# Designing a minibinder for glycerophosphoryl diester phosphodiesterase

The target is glycerophosphoryl diester phosphodiesterase from Rhizobiaceae.

Target sequence: MMMILAHRGWWLAPHERNTLGAFDKAFAAGHGVELDVRDLNGELVISHDPATTGALSFAHVLECYAANGAPGRLAINIKADGLCPALLPMLEQYEVTKRSFVFDASVPDLRPYLDSNIPVFTRYSEVELYPSFYERCEGVWVDSFTEKPASIERAIDDLRRGKYVAMVSPELHKRPHEAVWAAWSGALRQAAKSGLPLERLMICTDLPDAAEQSFAWMVEEEVT

Starting binder: EPVDPLDLMTDEQRAKLLDPEYVRRRTGQSLFKDPDAYFKEKYGGGEYTRRYFIIYFLYNLII

Here is the predicted structure of the unmutated complex.
Amino acid sequence: MMMILAHRGWWLAPHERNTLGAFDKAFAAGHGVELDVRDLNGELVISHDPATTGALSFAHVLECYAANGAPGRLAINIKADGLCPALLPMLEQYEVTKRSFVFDASVPDLRPYLDSNIPVFTRYSEVELYPSFYERCEGVWVDSFTEKPASIERAIDDLRRGKYVAMVSPELHKRPHEAVWAAWSGALRQAAKSGLPLERLMICTDLPDAAEQSFAWMVEEEVT
Amino acid sequence: EPVDPLDLMTDEQRAKLLDPEYVRRRTGQSLFKDPDAYFKEKYGGGEYTRRYFIIYFLYNLII
Repeated sequence: MMMILAHRGWWLAPHERNTLGAFDKAFAAGHGVELDVRDLNGELVISHDPATTGALSFAHVLECYAANGAPGRLAINIKADGLCPALLPMLEQYEVTKRSFVFDASVPDLRPYLDSNIPVFTRYSEVELYPSFYERCEGVWVDSFTEKPASIERAIDDLRRGKYVAMVSPELHKRPHEAVWAAWSGALRQAAKSGLPLERLMICTDLPDAAEQSFAWMVEEEVT
Repeated sequence: EPVDPLDLMTDEQRAKLLDPEYVRRRTGQSLFKDPDAYFKEKYGGGEYTRRYFIIYFLYNLII
């Protein structure tokens, strides 16, 4: 079964994004999340944009994740350089290092993570065709910023090479998802006939309940 | 041929790319009078150094 990553948690209104409540809701449903990590005054905090006083502590999110049994994966979007020395000990403290991965770090900032026990995802998209450090990374974060959806065929190739794959869903970029998810399902069903490690596939989405319904066929395929 | 990351930015975002304090606050990157020297120190230099910085800035803004 493909893993679902709730983008900035499971929220209904924009002000709920990147809040502890949105993360708890996703974890309680058995989903992972994507979240944005920065530093503020020497502390790791949740913030997509530059952080201000009162930003949610990353440690509180890790407490919540561990308390829910560390479901899915924790996709950690690295928004600033130099966070690895603070991030690694905190993930180890909560025993969630192997349940986590970092992505979207600058290319030079990937090196500390690659030299650590934290799983690392590299990335590709229209602006970055050749993912840095591909052989050393556990997985790939696959995005598309234009009207052309991310290539599911390339993602299938990465899965067959033994990589984890996280697909960015089109609605993250304010594009319609329904036809894209249907096309992805069609290609994945076909590829799965010759074996495909769907347990290494993830979708990052603003619509975790809709994604769970749309990809429910994968549970049935895994049983048979 | 890869899409130019600058083509995916708004005029406001491109203007912020030229604001060293905004870039520092957002990414932890520092800009100096000589961007090539900065990129060489931080990223090891070369033609792709400026491109990797601009790509990182785009990802930082959007995802």

Every structure and binding outcome here is computed, with nothing measured in the lab.

## Step 1: R26L, Y43R, Y59H, L61N

Q: Do R26L, Y43R, Y59H and L61N make this a weaker binder?

A: Yes, it is predicted to be weaker. The variant finds no reliable placement, so the starting design stays. Likely costs include binder Arg26's salt bridge to target Asp49, and binder Tyr59's hydrogen bonds to target Ser125 and Glu128.

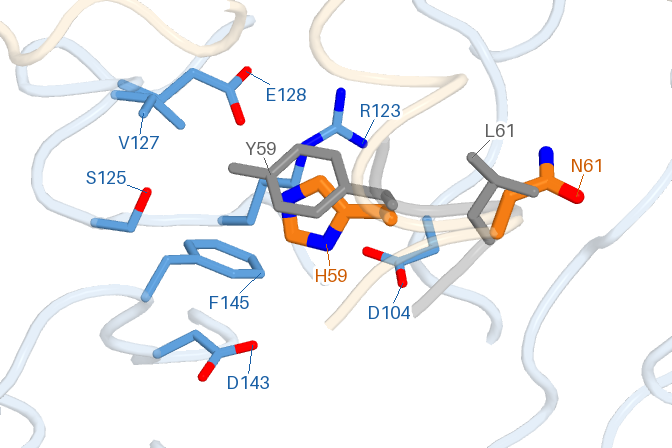
Y59H and L61N near target Asp104, Ser125 and Glu128, with old side chains gray, new ones orange and target residues blue. The close-ups each come from a single predicted structure, whose polar contacts are dashed; only those that persist from model to model count as bonds in the text.

## Step 2: T27H, L31R

Q: What is the predicted effect of T27H and L31R?

A: Positive. In binder helix 3, Leu31 has no lasting contact, whereas Arg31 forms a salt bridge with target Asp39 and hydrogen-bonds to the Asp81 backbone. A positive charge plausibly suits this acidic patch, though His27 arrives alongside it, keeping threonine's backbone bond to Asp81. Both mutations enter the working design.

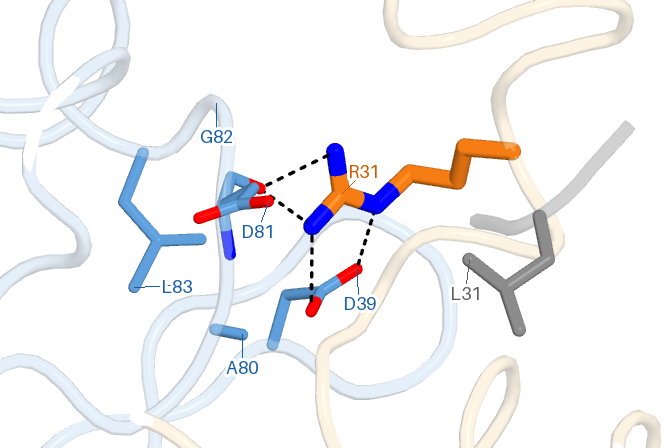
L31R near target Asp39 and Asp81, with the old binder overlaid on the new pose.

## Step 3: R31K, Y48K, L58M, L61Y

Q: Should we expect weaker binding with R31K, Y48K, L58M and L61Y?

A: Yes, much weaker binding is expected. Binder Lys31 keeps the charge but only grazes target Asp39, perhaps lacking arginine's reach. Binder Lys48 loses tyrosine's hydrogen bonds to target Asp81 and Ser106, while Met58 packs much as leucine does.

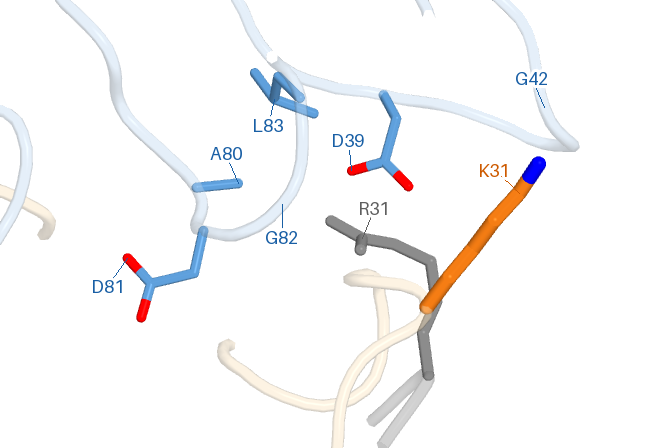
R31K near target Asp39, Gly42 and Asp81.

## Step 4: P2G, F39M

Q: If the working design acquires P2G and F39M, which way does predicted binding move?

A: Downward. Binder Pro2 rests against target Leu129, which glycine hardly reaches. In binder helix 4, Met39 loses phenylalanine's packing against target Asp81, Pro108 and Asp109. Either loss could matter.

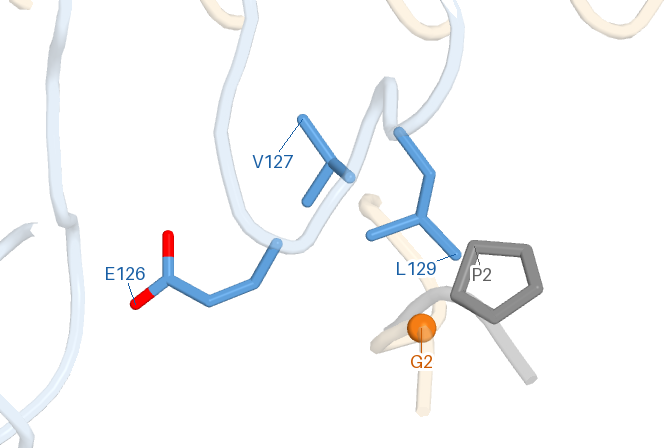
P2G near target Glu126, Val127 and Leu129.

## Step 5: V3I, K16R, R26Y, F39W

Q: So if I introduce V3I, K16R, R26Y and F39W, does binding go down?

A: Yes, the prediction drops. Binder Tyr26 gives up the salt bridge to target Asp49, and Ile3 loses target Val127. The bulkier Trp39 also fails to keep phenylalanine's contacts, while binder position 16 stays off the interface.

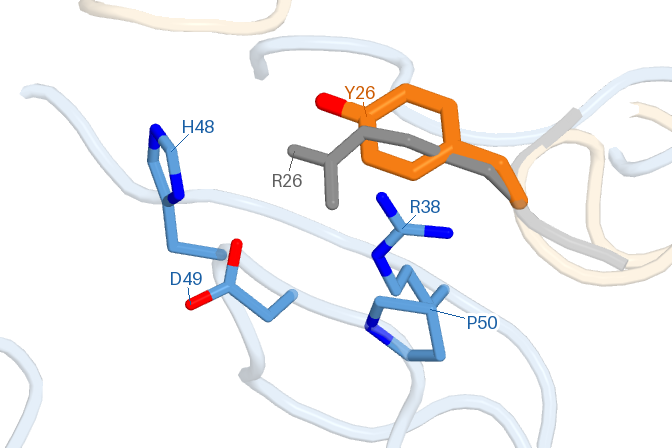
R26Y near target Arg38, Asp49 and Pro50.

## Step 6: V3A, F32P

Q: Is binding better after V3A and F32P, or not?

A: No, it is predicted to be far worse. Binder Ala3 keeps its backbone bond to target Glu126 but loses Val127. Pro32 removes packing against target Asp81 and may distort binder helix 3, since neighbouring Gln29 and Arg31 lose their bonds too.

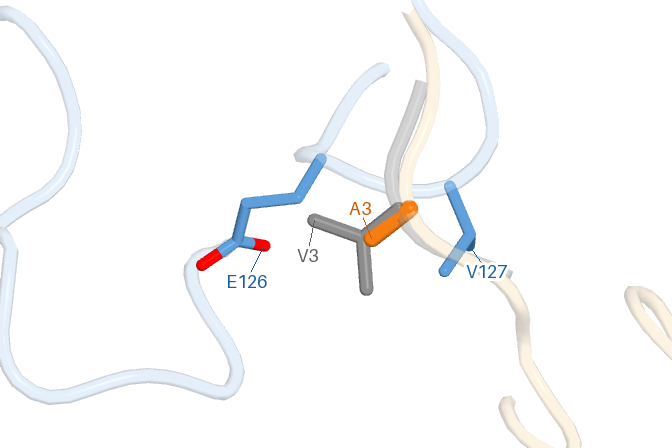
V3A near target Glu126 and Val127.

## Step 7: V3R, L58I, L61T, I63D

Q: Could you tell me whether V3R, L58I, L61T and I63D weaken the binder?

A: They do, in the model. Replacing the binder's terminal Ile63 with aspartate puts a negative side chain near target Asp104 and Asp143, where repulsion is likely. Binder positions 3 and 58 also lose their packing against target Val127.

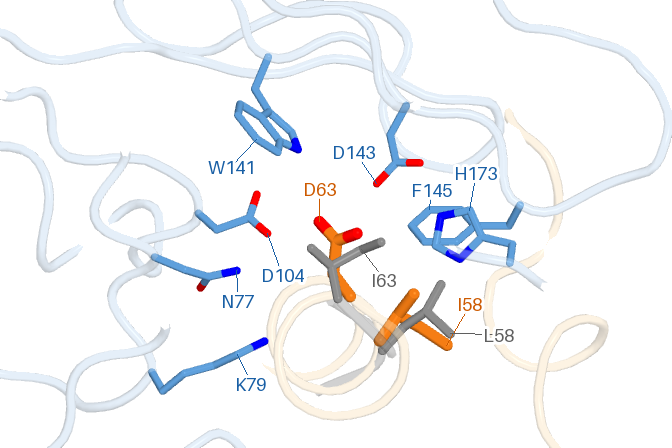
I63D and L58I near target Asp104, Asp143 and Phe145.

## Step 8: R31Y, I55L, N60F

Q: What is the predicted effect of R31Y, I55L and N60F, in brief?

A: Strongly negative. No dependable pose emerges, so only the old contacts offer clues. Binder Asn60 hydrogen-bonds to target Arg38 and the Lys79 backbone, which a phenylalanine side chain cannot do. The mutations also remove binder Arg31's charge and reshape Ile55, which sits against target Val127 and Glu128.

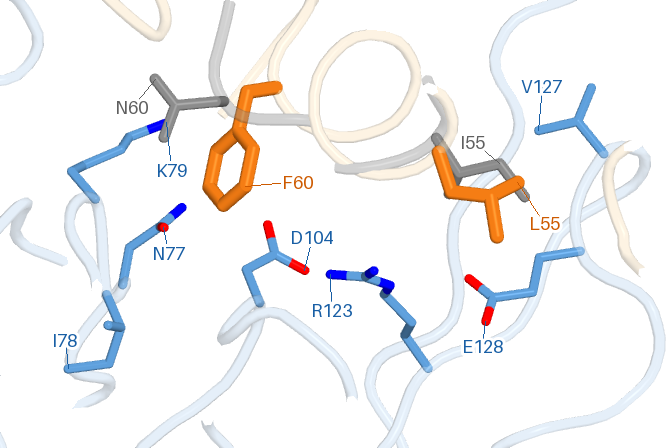
N60F and I55L near target Lys79, Val127 and Glu128.

## Step 9: H27T, R31L, Y48F, Y52D

Q: Would one expect H27T, R31L, Y48F and Y52D to bind less well than the working design?

A: Yes, weaker binding is expected. The first two undo step 2, removing the salt bridge to target Asp39. Without a hydroxyl, binder Phe48 loses the hydrogen bonds to target Asp81 and Ser106. It packs instead against Val107, which binder position 52 leaves.

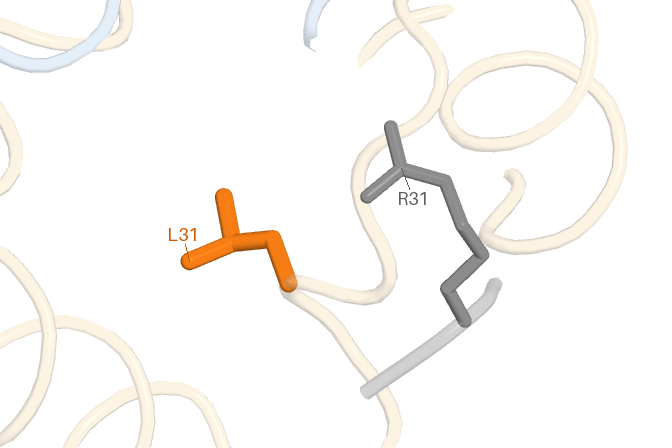
R31L, with the old binder overlaid on the new pose and no target residue close enough to draw.

## Step 10: S30E, K42L, I62Y

Q: Suppose we add S30E, K42L and I62Y: where does predicted binding go?

A: Upward. Binder Lys42 has no stable contact at this point, but leucine settles against target Pro108 and Pro112, a natural nonpolar match. Binder Tyr62 keeps isoleucine's contact with target Phe145, adds His173, and makes backbone hydrogen bonds to His48 and Lys79. Binder Glu30 makes no lasting contact. The added packing probably helps, and all three are carried forward.

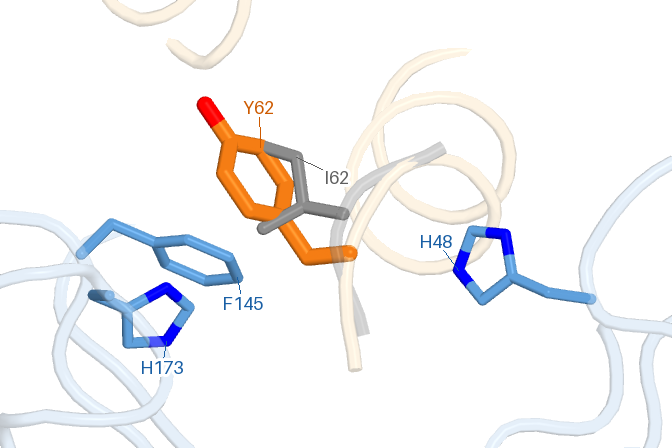
I62Y near target His48, Phe145 and His173.

## Step 11: A15S, R31P, Y52D

Q: If I make A15S, R31P and Y52D, does binding fall?

A: Yes, the prediction falls sharply. Binder Pro31 loses arginine's bonds to target Asp39 and Asp81 and may disrupt its helix, as Gln29 also releases Asp81. Binder Asp52 again leaves target Val107, and position 15 remains out of contact.

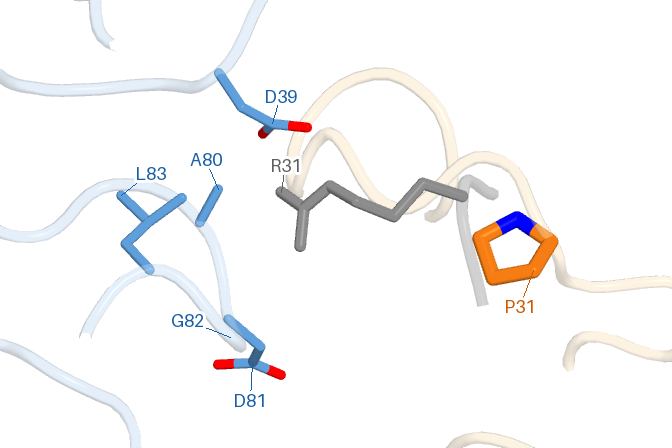
R31P near target Asp39, Asp81 and Gly82.

## Step 12: R25H, Q29F

Q: Do R25H and Q29F improve binding, or not?

A: No, predicted binding is much worse. Binder Phe29 trades a hydrogen bond to target Asp81 for packing against Asp39, Gly42, Leu44 and Leu83, and binder His25 packs against target Pro50. Meanwhile, binder Arg26 loses its bonds to target Arg38 and Asp49. The new packing may come at the price of displacing this segment.

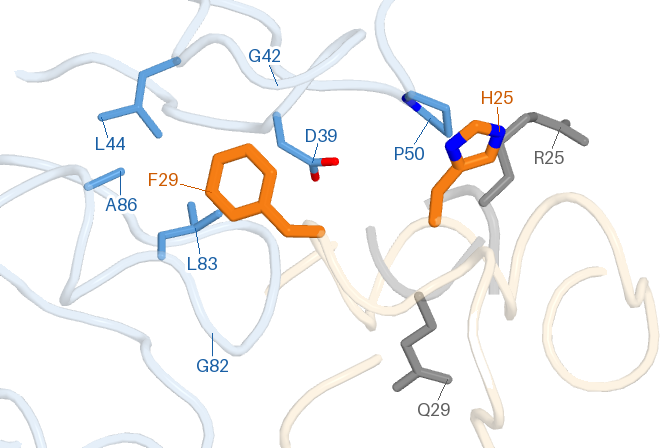
Q29F and R25H near target Leu44, Pro50 and Leu83, with the old binder overlaid on the new pose.

## Step 13: V3S, R31V

Q: I wonder, do V3S and R31V make a weaker binder?

A: Yes, far weaker by prediction, with no convincing bound structure. Serine is a poor substitute for binder Val3 against nonpolar target Val127, and valine cannot supply Arg31's salt bridge. Both may contribute.

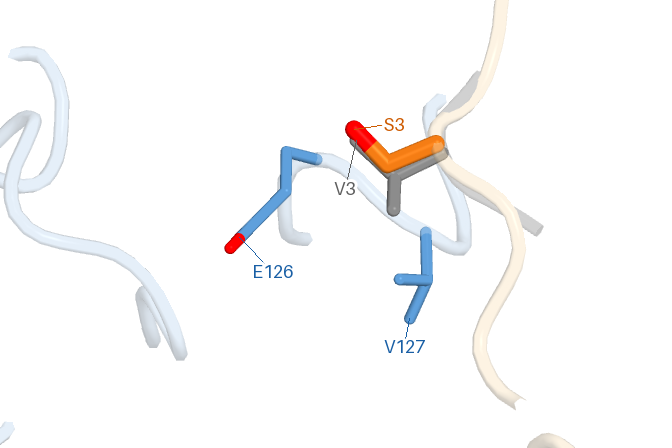
V3S near target Glu126 and Val127.

## Step 14: H27G, Y38K, Y59K

Q: Briefly, how do H27G, Y38K and Y59K affect predicted binding?

A: Very negatively. The model cannot place this binder with confidence. Binder Tyr59 lies among target Asp104, Arg123, Val127, Glu128 and Phe145, and lysine probably cannot replace its ring despite the nearby acids. Binder Tyr38, which hydrogen-bonds to target Asp109, also goes, and Gly27 may loosen its loop.

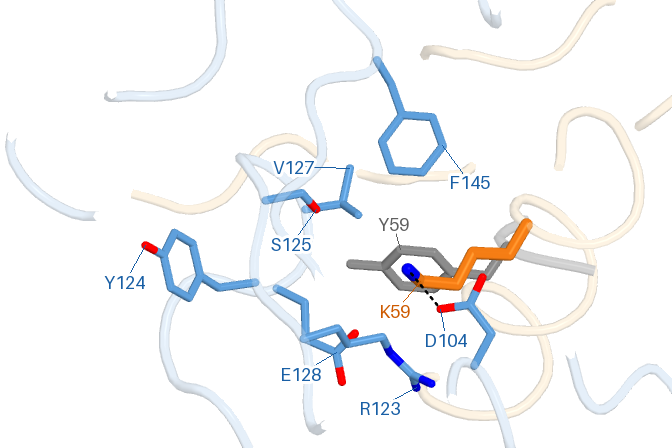
Y59K near target Asp104, Arg123, Glu128 and Phe145.

## Step 15: R26F, F32M, D36E, Y52D

Q: Should we anticipate weaker binding from R26F, F32M, D36E and Y52D?

A: No, better binding is anticipated, and all four join the working design. Binder Phe26 gives up the salt bridge to target Asp49 but also removes a positive charge beside target Arg38. The backbones of binder Phe26 and Gly28 now bond to target Asp81, and that of Gln29 to Asp39.

This rearrangement may outweigh the loss of binder Arg31's salt bridge. Charge relief alone seems insufficient, since the Leu26 and Tyr26 variants fare worse, albeit with other mutations. Binder Met32, Glu36 and Asp52 have no steady contacts, so Tyr52's packing appears dispensable here.

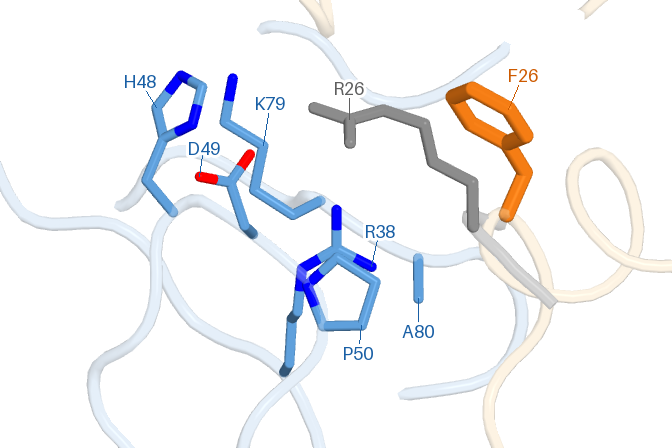
R26F near target Arg38, Asp49 and Pro50.

## Step 16: H27F, G28R

Q: With H27F and G28R added, which direction does predicted binding take?

A: Steeply downward. Binder Arg28 gains a salt bridge to target Asp39 but loses glycine's backbone bond to Asp81, while Phe27 only brushes Asp81. Binder Arg25 also releases target Arg38 and Pro50. The loop may need glycine's flexibility more than another charge pair.

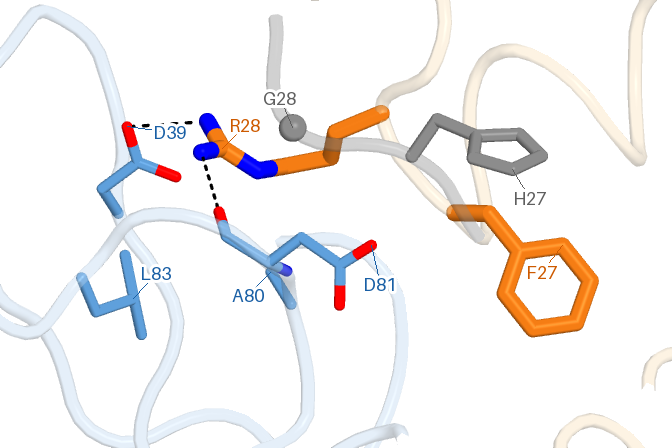
G28R and H27F near target Asp39, Ala80 and Asp81, with the old binder overlaid on the new pose.

## The final design

The best design comes from step 15 and carries the mutations of steps 2, 10 and 15. It is predicted to bind far better than the start, with a confidently modelled interface.

Final sequence: EPVDPLDLMTDEQRAKLLDPEYVRRFHGQERMKDPEAYFKELYGGGEYTRRDFIIYFLYNLYI

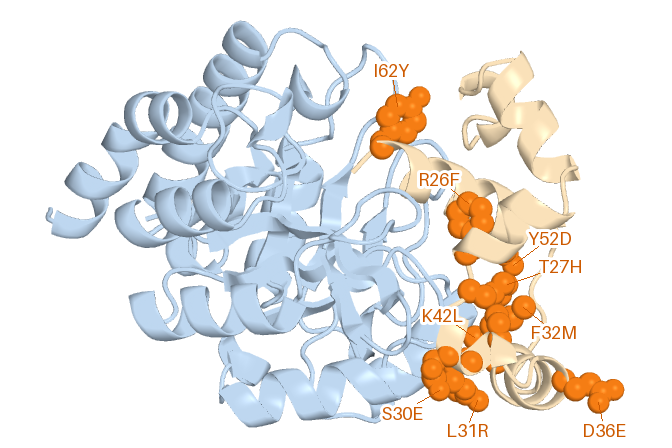
The final complex, with the target pale blue, the binder pale orange and side chains that differ from the start shown as orange spheres.

## What this target wants

Because the mutations come in groups, individual preferences are inferences. The predictions favor a binder whose helix 5 sets Tyr59 against target Ser125, Glu128 and Phe145, with polar Asn60 bonding to Arg38 and Lys79. Around these, they favor nonpolar binder Val3 and Leu58 on target Val127, aromatic Tyr62 on Phe145 and His173, and Leu42 and Tyr48 on Pro108.

At target Asp39 and Asp81, they favor backbone hydrogen bonds from the binder segment containing Phe26, Gly28 and Gln29. Arginine remains the best-supported choice at binder position 31, although it ends up packing against target Gly82 without its salt bridge.

The predictions argue against proline in binder helix 3, an acidic side chain at position 63, losing the tyrosine at 59, and bulky replacements at 28 or 29, even when those add contacts.